Designing a minibinder for a Uma2 family endonuclease

The target is a Uma2 family endonuclease from Phaeodactylibacter, or possibly one domain of it.

Target sequence: MTTVSFPDYLALDEQAPERLEFYNGEVYALAGGSLHHGIICGNIFAELRSALTKGTNDCQAFNSEVRIHIQAINTYVYPDASIACPPLNTVSEPAEAIANPILIAEVLSPSTESYDRGGKFHRYRQLDSLQEYVLIDSQSYTVEVYRRKGDLWQIVVFSGLEQEVALGAINGSLSMEAIYSGVEL

Starting binder, 70 residues: GISPETLKRVLKAFISQLKRQGKNNKAATPIVKIGIRFLRKAMKNGEITEEEAKEIASLIIKLMRLMRRQ

Structure prediction before any mutation:
């Protein structure tokens, strides 16, 4: 059986016109996003950064250019946004990924990969550091937050522009109106 | 850059991956584009032998055929 080594994946990802994700020797291209997806991604990153600057933590928000390593399943991905706090657990020299995010956010699109909610959660829950996993729909004003509660995960759903999305992991919240700013659904 | 040996390993890996998955491996398209770009550049610069070029081309063609059966 022939699989791709991590060094070969890195070389490929550097050359490819789109980002490539690595799943234990298998490589997949990220689907392109719609205009709405792109706008929401920008909004989410800005709002996460804003929420962090209002707090007293040293945590940092990252955009989709930062690779996350899920060590337990030998997987490298590019979530739309993530948050990690010092000390950052980096992978490789030079650093190619962060391995200890406390929060991951994904903006769902109509591609087949965007509807595999169970598969994405299954992968991300393998991160021992992860406290909250945020799913933002690009086709409705809906946000789902998966919150780690000991050995269990709680799912809370927010619908409508008037709501605030509480993010306990960073002691902050995101306005639904801000998340969807510039997007009419 | 990508070496000819790395490209051959990668092409073989994607052929194997596509056979296992069957449908719609979107990563195959960018790999084909990388392979074609590499082959064009390496042949222009004389960086690979004719045998290496034929081997890489054969792998690219095999991958493209598998993609069309999707």
């Amino acid at each position: 059986m022939t699989t791709v080594s991590f060094p070969d994946y890195l070389a490929l990802d550097e050359q490819a016109p789109e980002r490539l994700e690595f799943y234990n020797g298998e490589v997949y291209a990220l689907a392109g996003g719609s205009l709405h997806h792109g706008i929401i991604c920008g909004n989410i990153f800005a709002e996460l950064r804003s929420a962090l600057t209002k707090g007293t933590n040293d945590c940092q928000a990252f955009n989709s250019e930062v690779r996350i390593h899920i060590q337990a399943i030998n997987t490298y991905v590019y979530p739309d946004a993530s948050i990690a706090c010092p000390p950052l657990n980096t992978v490789s020299e030079p650093a190619e990924a962060i391995a200890n995010p406390i929060l991951i956010a994904e903006v769902l699109s109509p591609s087949t990969e965007s509807y595999d909610r169970g598969g994405k959660f299954h992968r991300y829950r393998q991160l021992d550091s992860l406290q909250e996993y945020v799913l933002i729909d690009s086709q409705s004003y809906t946000v789902e937050v998966y919150r780690r509660k000991g050995d269990l995960w709680q799912i809370v759903v927010f619908s409508g522009l008037e709501q605030e999305v509480a993010l306990g992991a960073i002691n902050g919240s995101l306005s639904m109106e801000a998340i969807y700013s510039g997007v009419e659904l | 850059g990508i070496s000819p040996e790395t490209l051959k390993r990668v092409l073989k890996a994607f052929i194997s991956q596509l056979k296992r998955q069957g449908k719609n491996n979107k990563a195959a398209t960018p790999i084909v584009k990388i392979g074609i770009r590499f082959l064009r550049k390496a042949m222009k610069n004389g960086e690979i032998t004719e045998e290496e070029a034929k081997e890489i081309a054969s792998l690219i063609i095999k991958l493209m055929r598998l993609m069309r059966r999707q």

The site takes in the target's N-terminus, a helix carrying Asp8 and Leu12, the loop around Pro17, and a strand running through Glu26, Val27 and Tyr28. The binder faces it with its first two helices. All structures and binding outcomes here are computed, not measured.

Each step mutates the template, meaning the best binder so far. Mutations always refer to binder residues.

Step 1. Gln17, in the binder's first helix, packs against target Glu26 and hydrogen-bonds to the backbone of target Val27. For predicted binding, is p.Gln17Phe one to keep or toss? Result: Toss; predicted binding worsens greatly. The variant cannot be placed confidently on the target. A phenyl ring is bulkier and cannot make the backbone hydrogen bond, which probably matters.

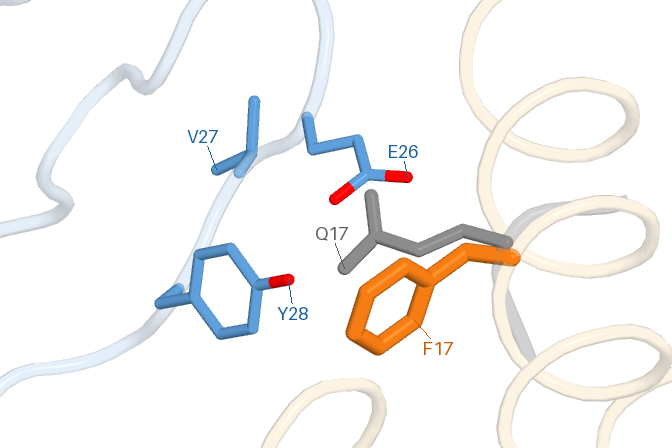
p.Gln17Phe laid onto the template's pose near target Glu26, Val27 and Tyr28, with the old side chain gray, the new one orange and target residues blue. Each close-up shows one of several predicted models, with close polar atoms joined by dashes; the description keeps to bonds found in a majority of the models.

Step 2. At the binder's N-terminus, Gly1 grazes target Gln15 and Ile2 grazes target Leu12. Does combining p.Gly1Ser and p.Ile2Met improve predicted binding? Result: Yes, a large predicted improvement, and this becomes the template. Ser1 makes no lasting contact, while Met2 packs against target Ala11 and Leu12. Methionine's longer, flexible chain plausibly reaches this hydrophobic patch better, though neither mutation is tested alone.

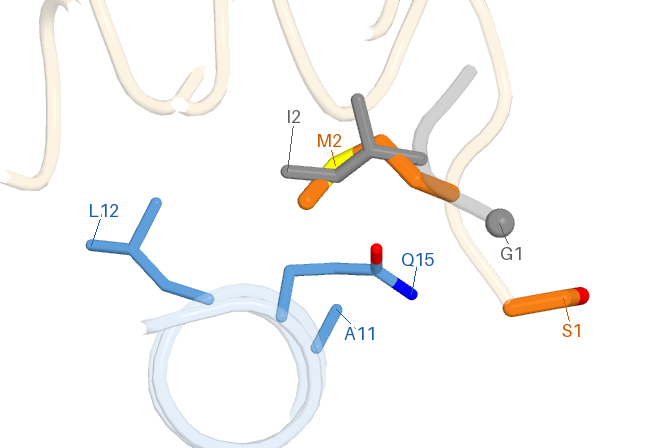
p.Gly1Ser and p.Ile2Met with target Ala11, Leu12 and Gln15.

Step 3. Binder Gln17 still lies against target Glu26 and bonds to the target's Val27 backbone. Is binding predicted to survive p.Gln17Asn intact? Result: No, it weakens sharply in the model, and the template stays. No reliable pose emerges. Asparagine keeps the amide but is one carbon shorter. Together with step 1, this suggests that the position needs both a hydrogen-bonding group and the right reach.

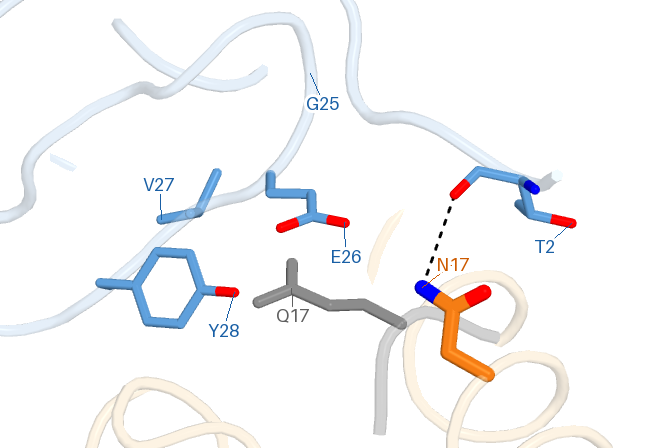
p.Gln17Asn with target Thr2 and Gly25 through Tyr28.

Step 4. Ala28, in the binder's second helix, has no stable contact with the target. Does p.Ala28Ser show higher predicted affinity than the template? Result: Yes, predicted affinity is enhanced, and the mutation is carried forward. Ser28 makes no stable contact either. Elsewhere, binder Ala13 regains packing against target Thr2, and binder Arg37 hydrogen-bonds to the backbone of target Gln15. The effect appears indirect, and the contacts do not reveal its cause.

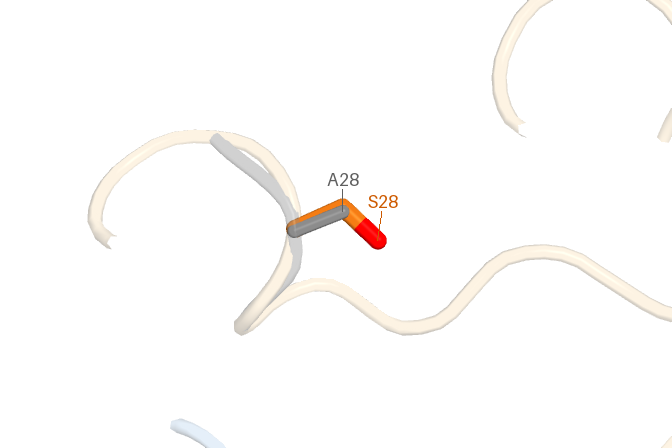
p.Ala28Ser, with no target residue close enough to draw.

Step 5. In the binder's first helix, Arg9 forms a salt bridge with target Asp8, and Ala13 nestles against target Thr2, Thr3 and Val4. Keep or toss p.Arg9Trp with p.Ala13Val, going by predicted binding? Result: Toss; predicted binding is far worse. The model finds no convincing arrangement. Tryptophan removes the charge pairing, and branched valine may crowd the target's N-terminal segment. Either could be responsible.

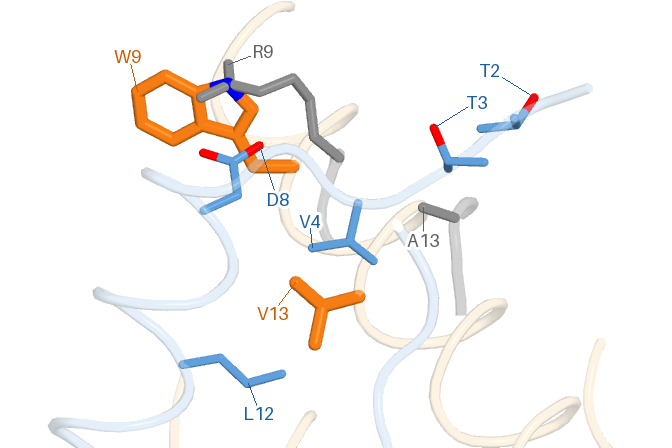
p.Arg9Trp and p.Ala13Val laid onto the template's pose near target Thr2, Thr3, Val4, Asp8 and Leu12.

Step 6. Asn25, in the loop between the binder's first two helices, hydrogen-bonds to the backbone of target Val27. Does p.Asn25Pro represent an improvement in predicted binding? Result: No, a large predicted regression, so it is dropped. The binder's placement becomes uncertain. Proline cannot donate a hydrogen bond and restricts the backbone, so it may both remove the contact and distort the loop.

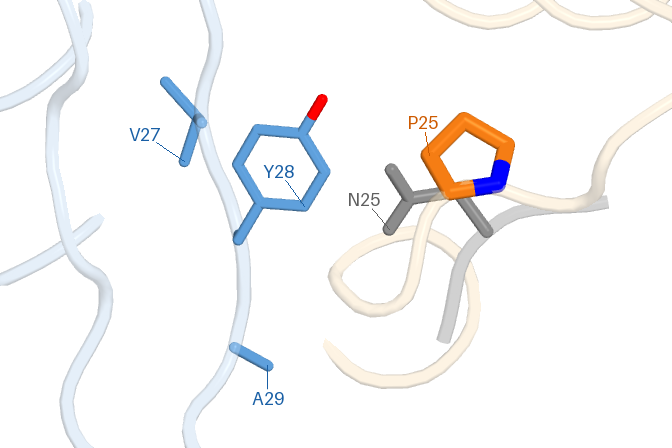
p.Asn25Pro with target Val27, Tyr28 and Ala29.

Step 7. Pro30, in the binder's second helix, rests against target Pro17. Does modelled binding survive p.Pro30Phe intact? Result: No, it is predicted to weaken greatly, and the template is unchanged. Phe30 finds no lasting contact and the binder shifts. Binder Phe14 now meets target Val4 and Leu12, while binder Asn25 and Ala27 lose target Val27. Proline's compact ring, or the shape it gives the helix, probably helps set the original pose.

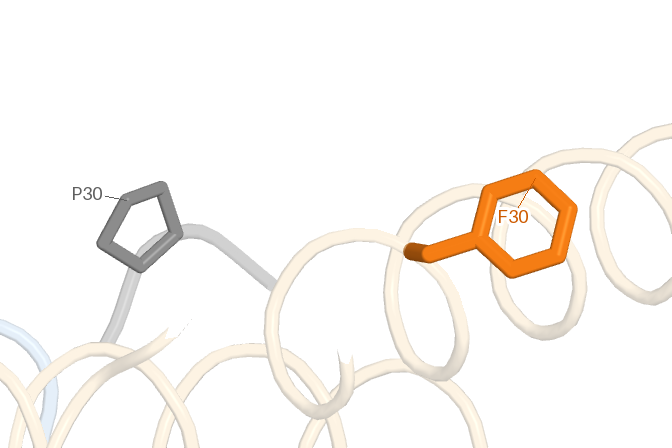
p.Pro30Phe, with the old binder laid onto the new pose and no target residue close enough to draw.

Step 8. Ile34, in the binder's second helix, packs against target Leu12, Gln15 and Ala16. Does p.Ile34Val enhance predicted affinity over the template? Result: Yes, it is enhanced in the model, and this is the new template. Val34 keeps the same partners, while binder Met2 gains target Gln15 and binder Lys33 gains target Pro17. Trimming one carbon may let the neighbouring side chains settle closer while preserving the hydrophobic contact.

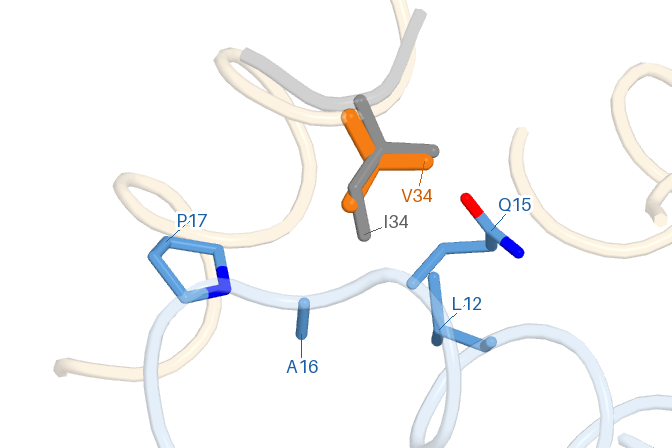
p.Ile34Val with target Leu12, Gln15, Ala16 and Pro17.

Step 9. Phe14, in the binder's first helix, only brushes target Val27 in this template. For predicted binding, is p.Phe14Arg one to keep or toss? Result: Toss; predicted binding worsens greatly. No trustworthy pose remains. So light a contact hardly explains the loss. Phenylalanine may support the binder's own helix packing, or a charge may be unwelcome beside the target's valine.

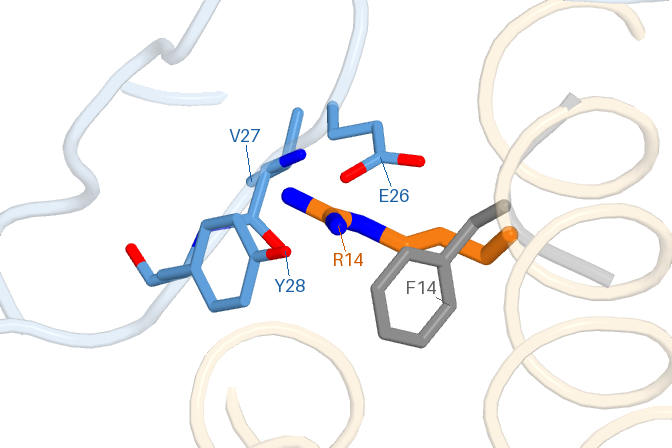
p.Phe14Arg laid onto the template's pose near target Glu26, Val27 and Tyr28.

Step 10. Binder Arg9 pairs with target Asp8, and binder Ala27, in the second helix, sits against target Val27, Tyr28 and Ala29. Do p.Arg9Thr and p.Ala27Ser together improve predicted binding? Result: No, a large predicted regression, and both are discarded. The complex is not confidently modelled. As in step 5, the salt-bridging arginine is gone, but serine also brings a hydroxyl into a largely nonpolar contact, so the blame cannot be assigned.

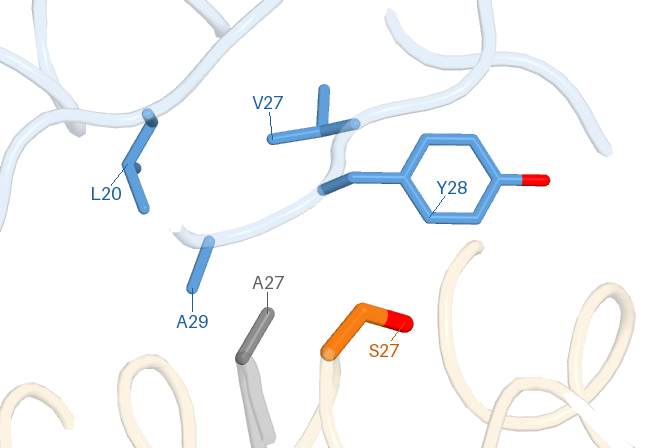
p.Ala27Ser with target Leu20, Val27, Tyr28 and Ala29.

Step 11. Arg37, in the binder's second helix, now makes only glancing contact with target Gln15. Is binding expected to survive p.Arg37His intact? Result: No, predicted binding weakens sharply, so arginine stays. His37 packs against target Pro17, while binder Pro30 loses that partner and binder Ala27 loses target Val27. The histidine ring may compete for Pro17 and unsettle the second helix.

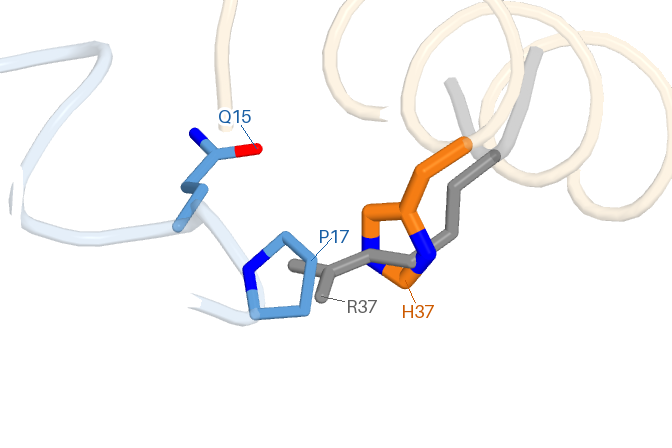
p.Arg37His with target Gln15 and Pro17, the old binder laid onto the new pose.

Step 12. Binder Pro30 now lies against both Pro17 and Glu18 of the target. Does p.Pro30Ala show higher predicted affinity than the template? Result: No, predicted affinity is greatly diminished, and proline is retained. Ala30 has no lasting contact, the pose moves, and binder Ala27 again loses target Val27. Since a small replacement fares poorly just as a large one does, proline's particular shape seems more important than size alone.

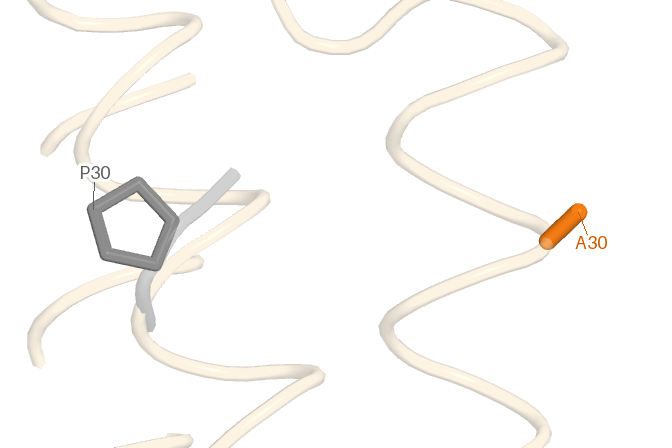
p.Pro30Ala, with the old binder laid onto the new pose and no target residue close enough to draw.

Step 13. Binder Phe14 brushes target Val27, and Lys26, in the binder's second helix, brushes target Ala29 and Ser111. Keep or toss p.Phe14Glu with p.Lys26Arg, going by predicted binding? Result: Toss; predicted binding is far worse. Arg26 gains a salt bridge to target Glu26 and hydrogen-bonds to and packs against target Tyr28. Glu14 still only grazes target Val27, and binder Ala13 loses target Thr3 and Val4. Step 9 makes the charge at position 14 a suspect, but the two effects are not separated.

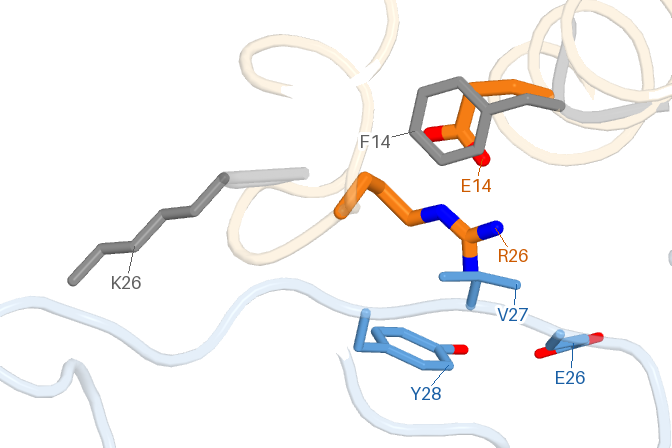
p.Phe14Glu and p.Lys26Arg with target Glu26, Val27 and Tyr28, the old binder laid onto the new pose.

Step 14. Asn25, in the binder's loop, now only skims target Val27 and Tyr28. Does p.Asn25Lys represent an improvement in predicted binding? Result: No, a predicted regression, and it is set aside. Lys25 holds no stable contact, the pose shifts, and binder Thr6 and Val10 lose target Asp8. With the proline result, this suggests that asparagine helps position the loop even when its direct contact is faint.

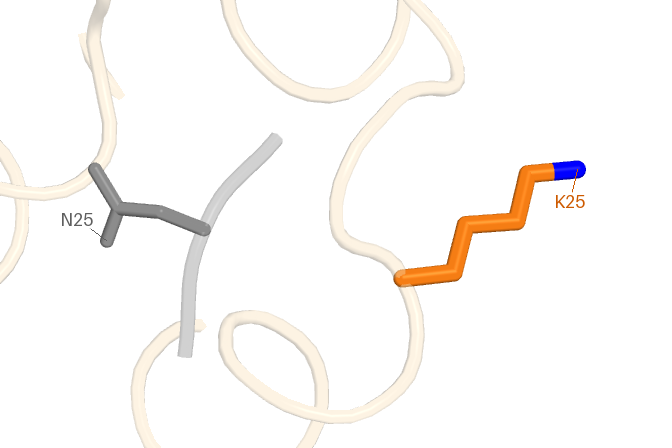
p.Asn25Lys, with the old binder laid onto the new pose and no target residue close enough to draw.

Step 15. Ser16, in the binder's first helix, lightly touches target Thr2. Does modelled binding survive p.Ser16Met intact? Result: Yes, predicted binding is about the same, and with no clear gain the template stays. Met16 packs against target Thr2, but binder Ala13 loses that contact. One contact seems simply to replace the other.

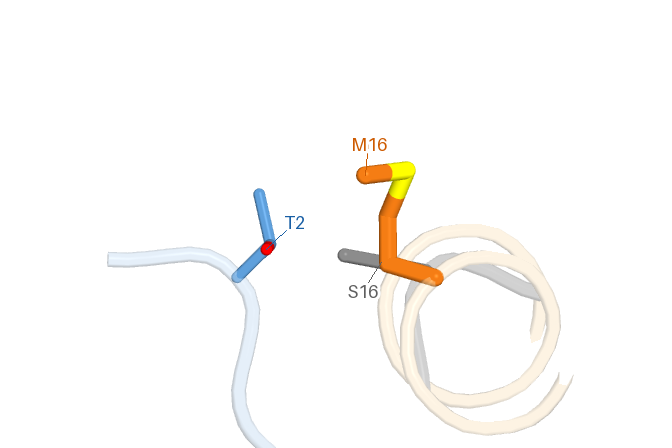
p.Ser16Met with target Thr2.

Step 16. Gln21, in the binder's first helix, hydrogen-bonds to target Tyr28. Does p.Gln21Ile enhance predicted affinity over the template? Result: No, it is diminished in the model, so glutamine stays. Ile21 only grazes the tyrosine, the binder shifts, and binder Thr6 and Val10 lose target Asp8. Isoleucine's side chain cannot hydrogen-bond, which probably loosens this end of the helix.

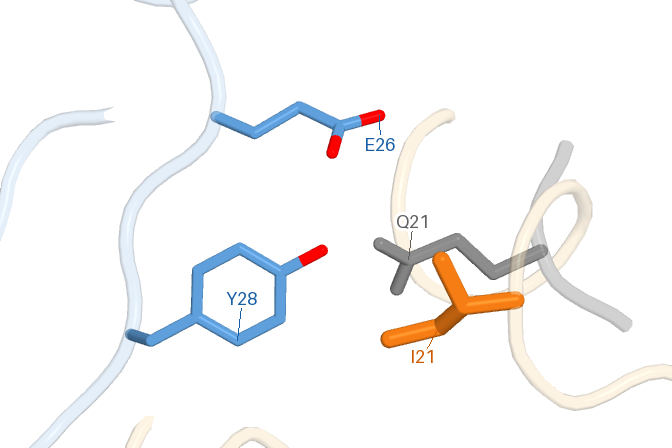
p.Gln21Ile with target Glu26 and Tyr28.

Step 17. Binder Met2 packs against target Ala11, Leu12 and Gln15, and binder Ala13 against target Thr2, Thr3 and Val4. For predicted binding, are p.Met2Lys and p.Ala13Leu a pair to keep or toss? Result: Toss; predicted binding worsens greatly. No dependable pose is found. Lysine brings charge to a hydrophobic patch, and leucine, like valine in step 5, may overfill a tight space. Either or both could explain the loss.

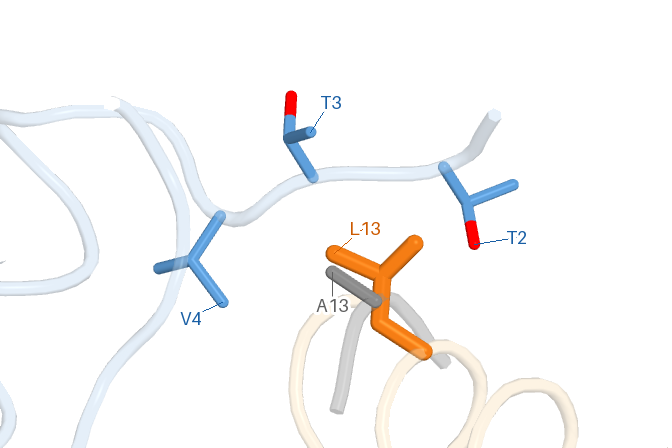
p.Ala13Leu with target Thr2, Thr3 and Val4.

The best design overall is the template from step 8, carrying p.Gly1Ser, p.Ile2Met, p.Ala28Ser and p.Ile34Val. It is predicted to bind far better than the starting binder, with a confidently modelled interface.

Final sequence: SMSPETLKRVLKAFISQLKRQGKNNKASTPIVKVGIRFLRKAMKNGEITEEEAKEIASLIIKLMRLMRRQ

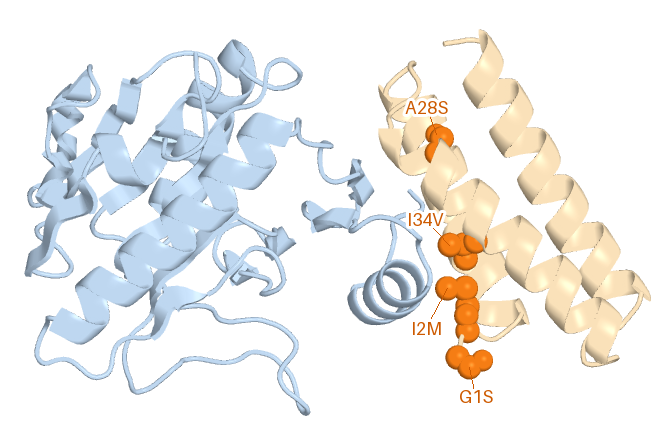
The whole final complex, with the target pale blue, the binder pale orange and side chains that differ from the start as orange spheres.

Along the target's strand, the predictions favor polar side chains with enough reach: binder Gln17 for the Val27 backbone and binder Gln21 for Tyr28. The best design also pairs binder Arg20 with target Glu26, which no step tests, and binder Arg9 with target Asp8, which is altered only alongside other mutations.

Around target Leu12, they favor nonpolar side chains of modest bulk: binder Met2, Val10, Ile31 and Val34, with valine preferred to isoleucine at 34. Binder Pro30 suits the target's Pro17 loop, and binder Ser28 helps without a steady target contact. Small alanines at binder positions 13 and 27 fit against the target's N-terminus and strand, although the evidence for keeping them comes from paired mutations.

The predictions argue against replacing binder Gln17, Gln21, Asn25 or Pro30 with the residues tried, putting a charge at binder position 14, or placing histidine at 37. Added contacts alone are not enough: the favored changes are modest ones that preserve the binder's pose.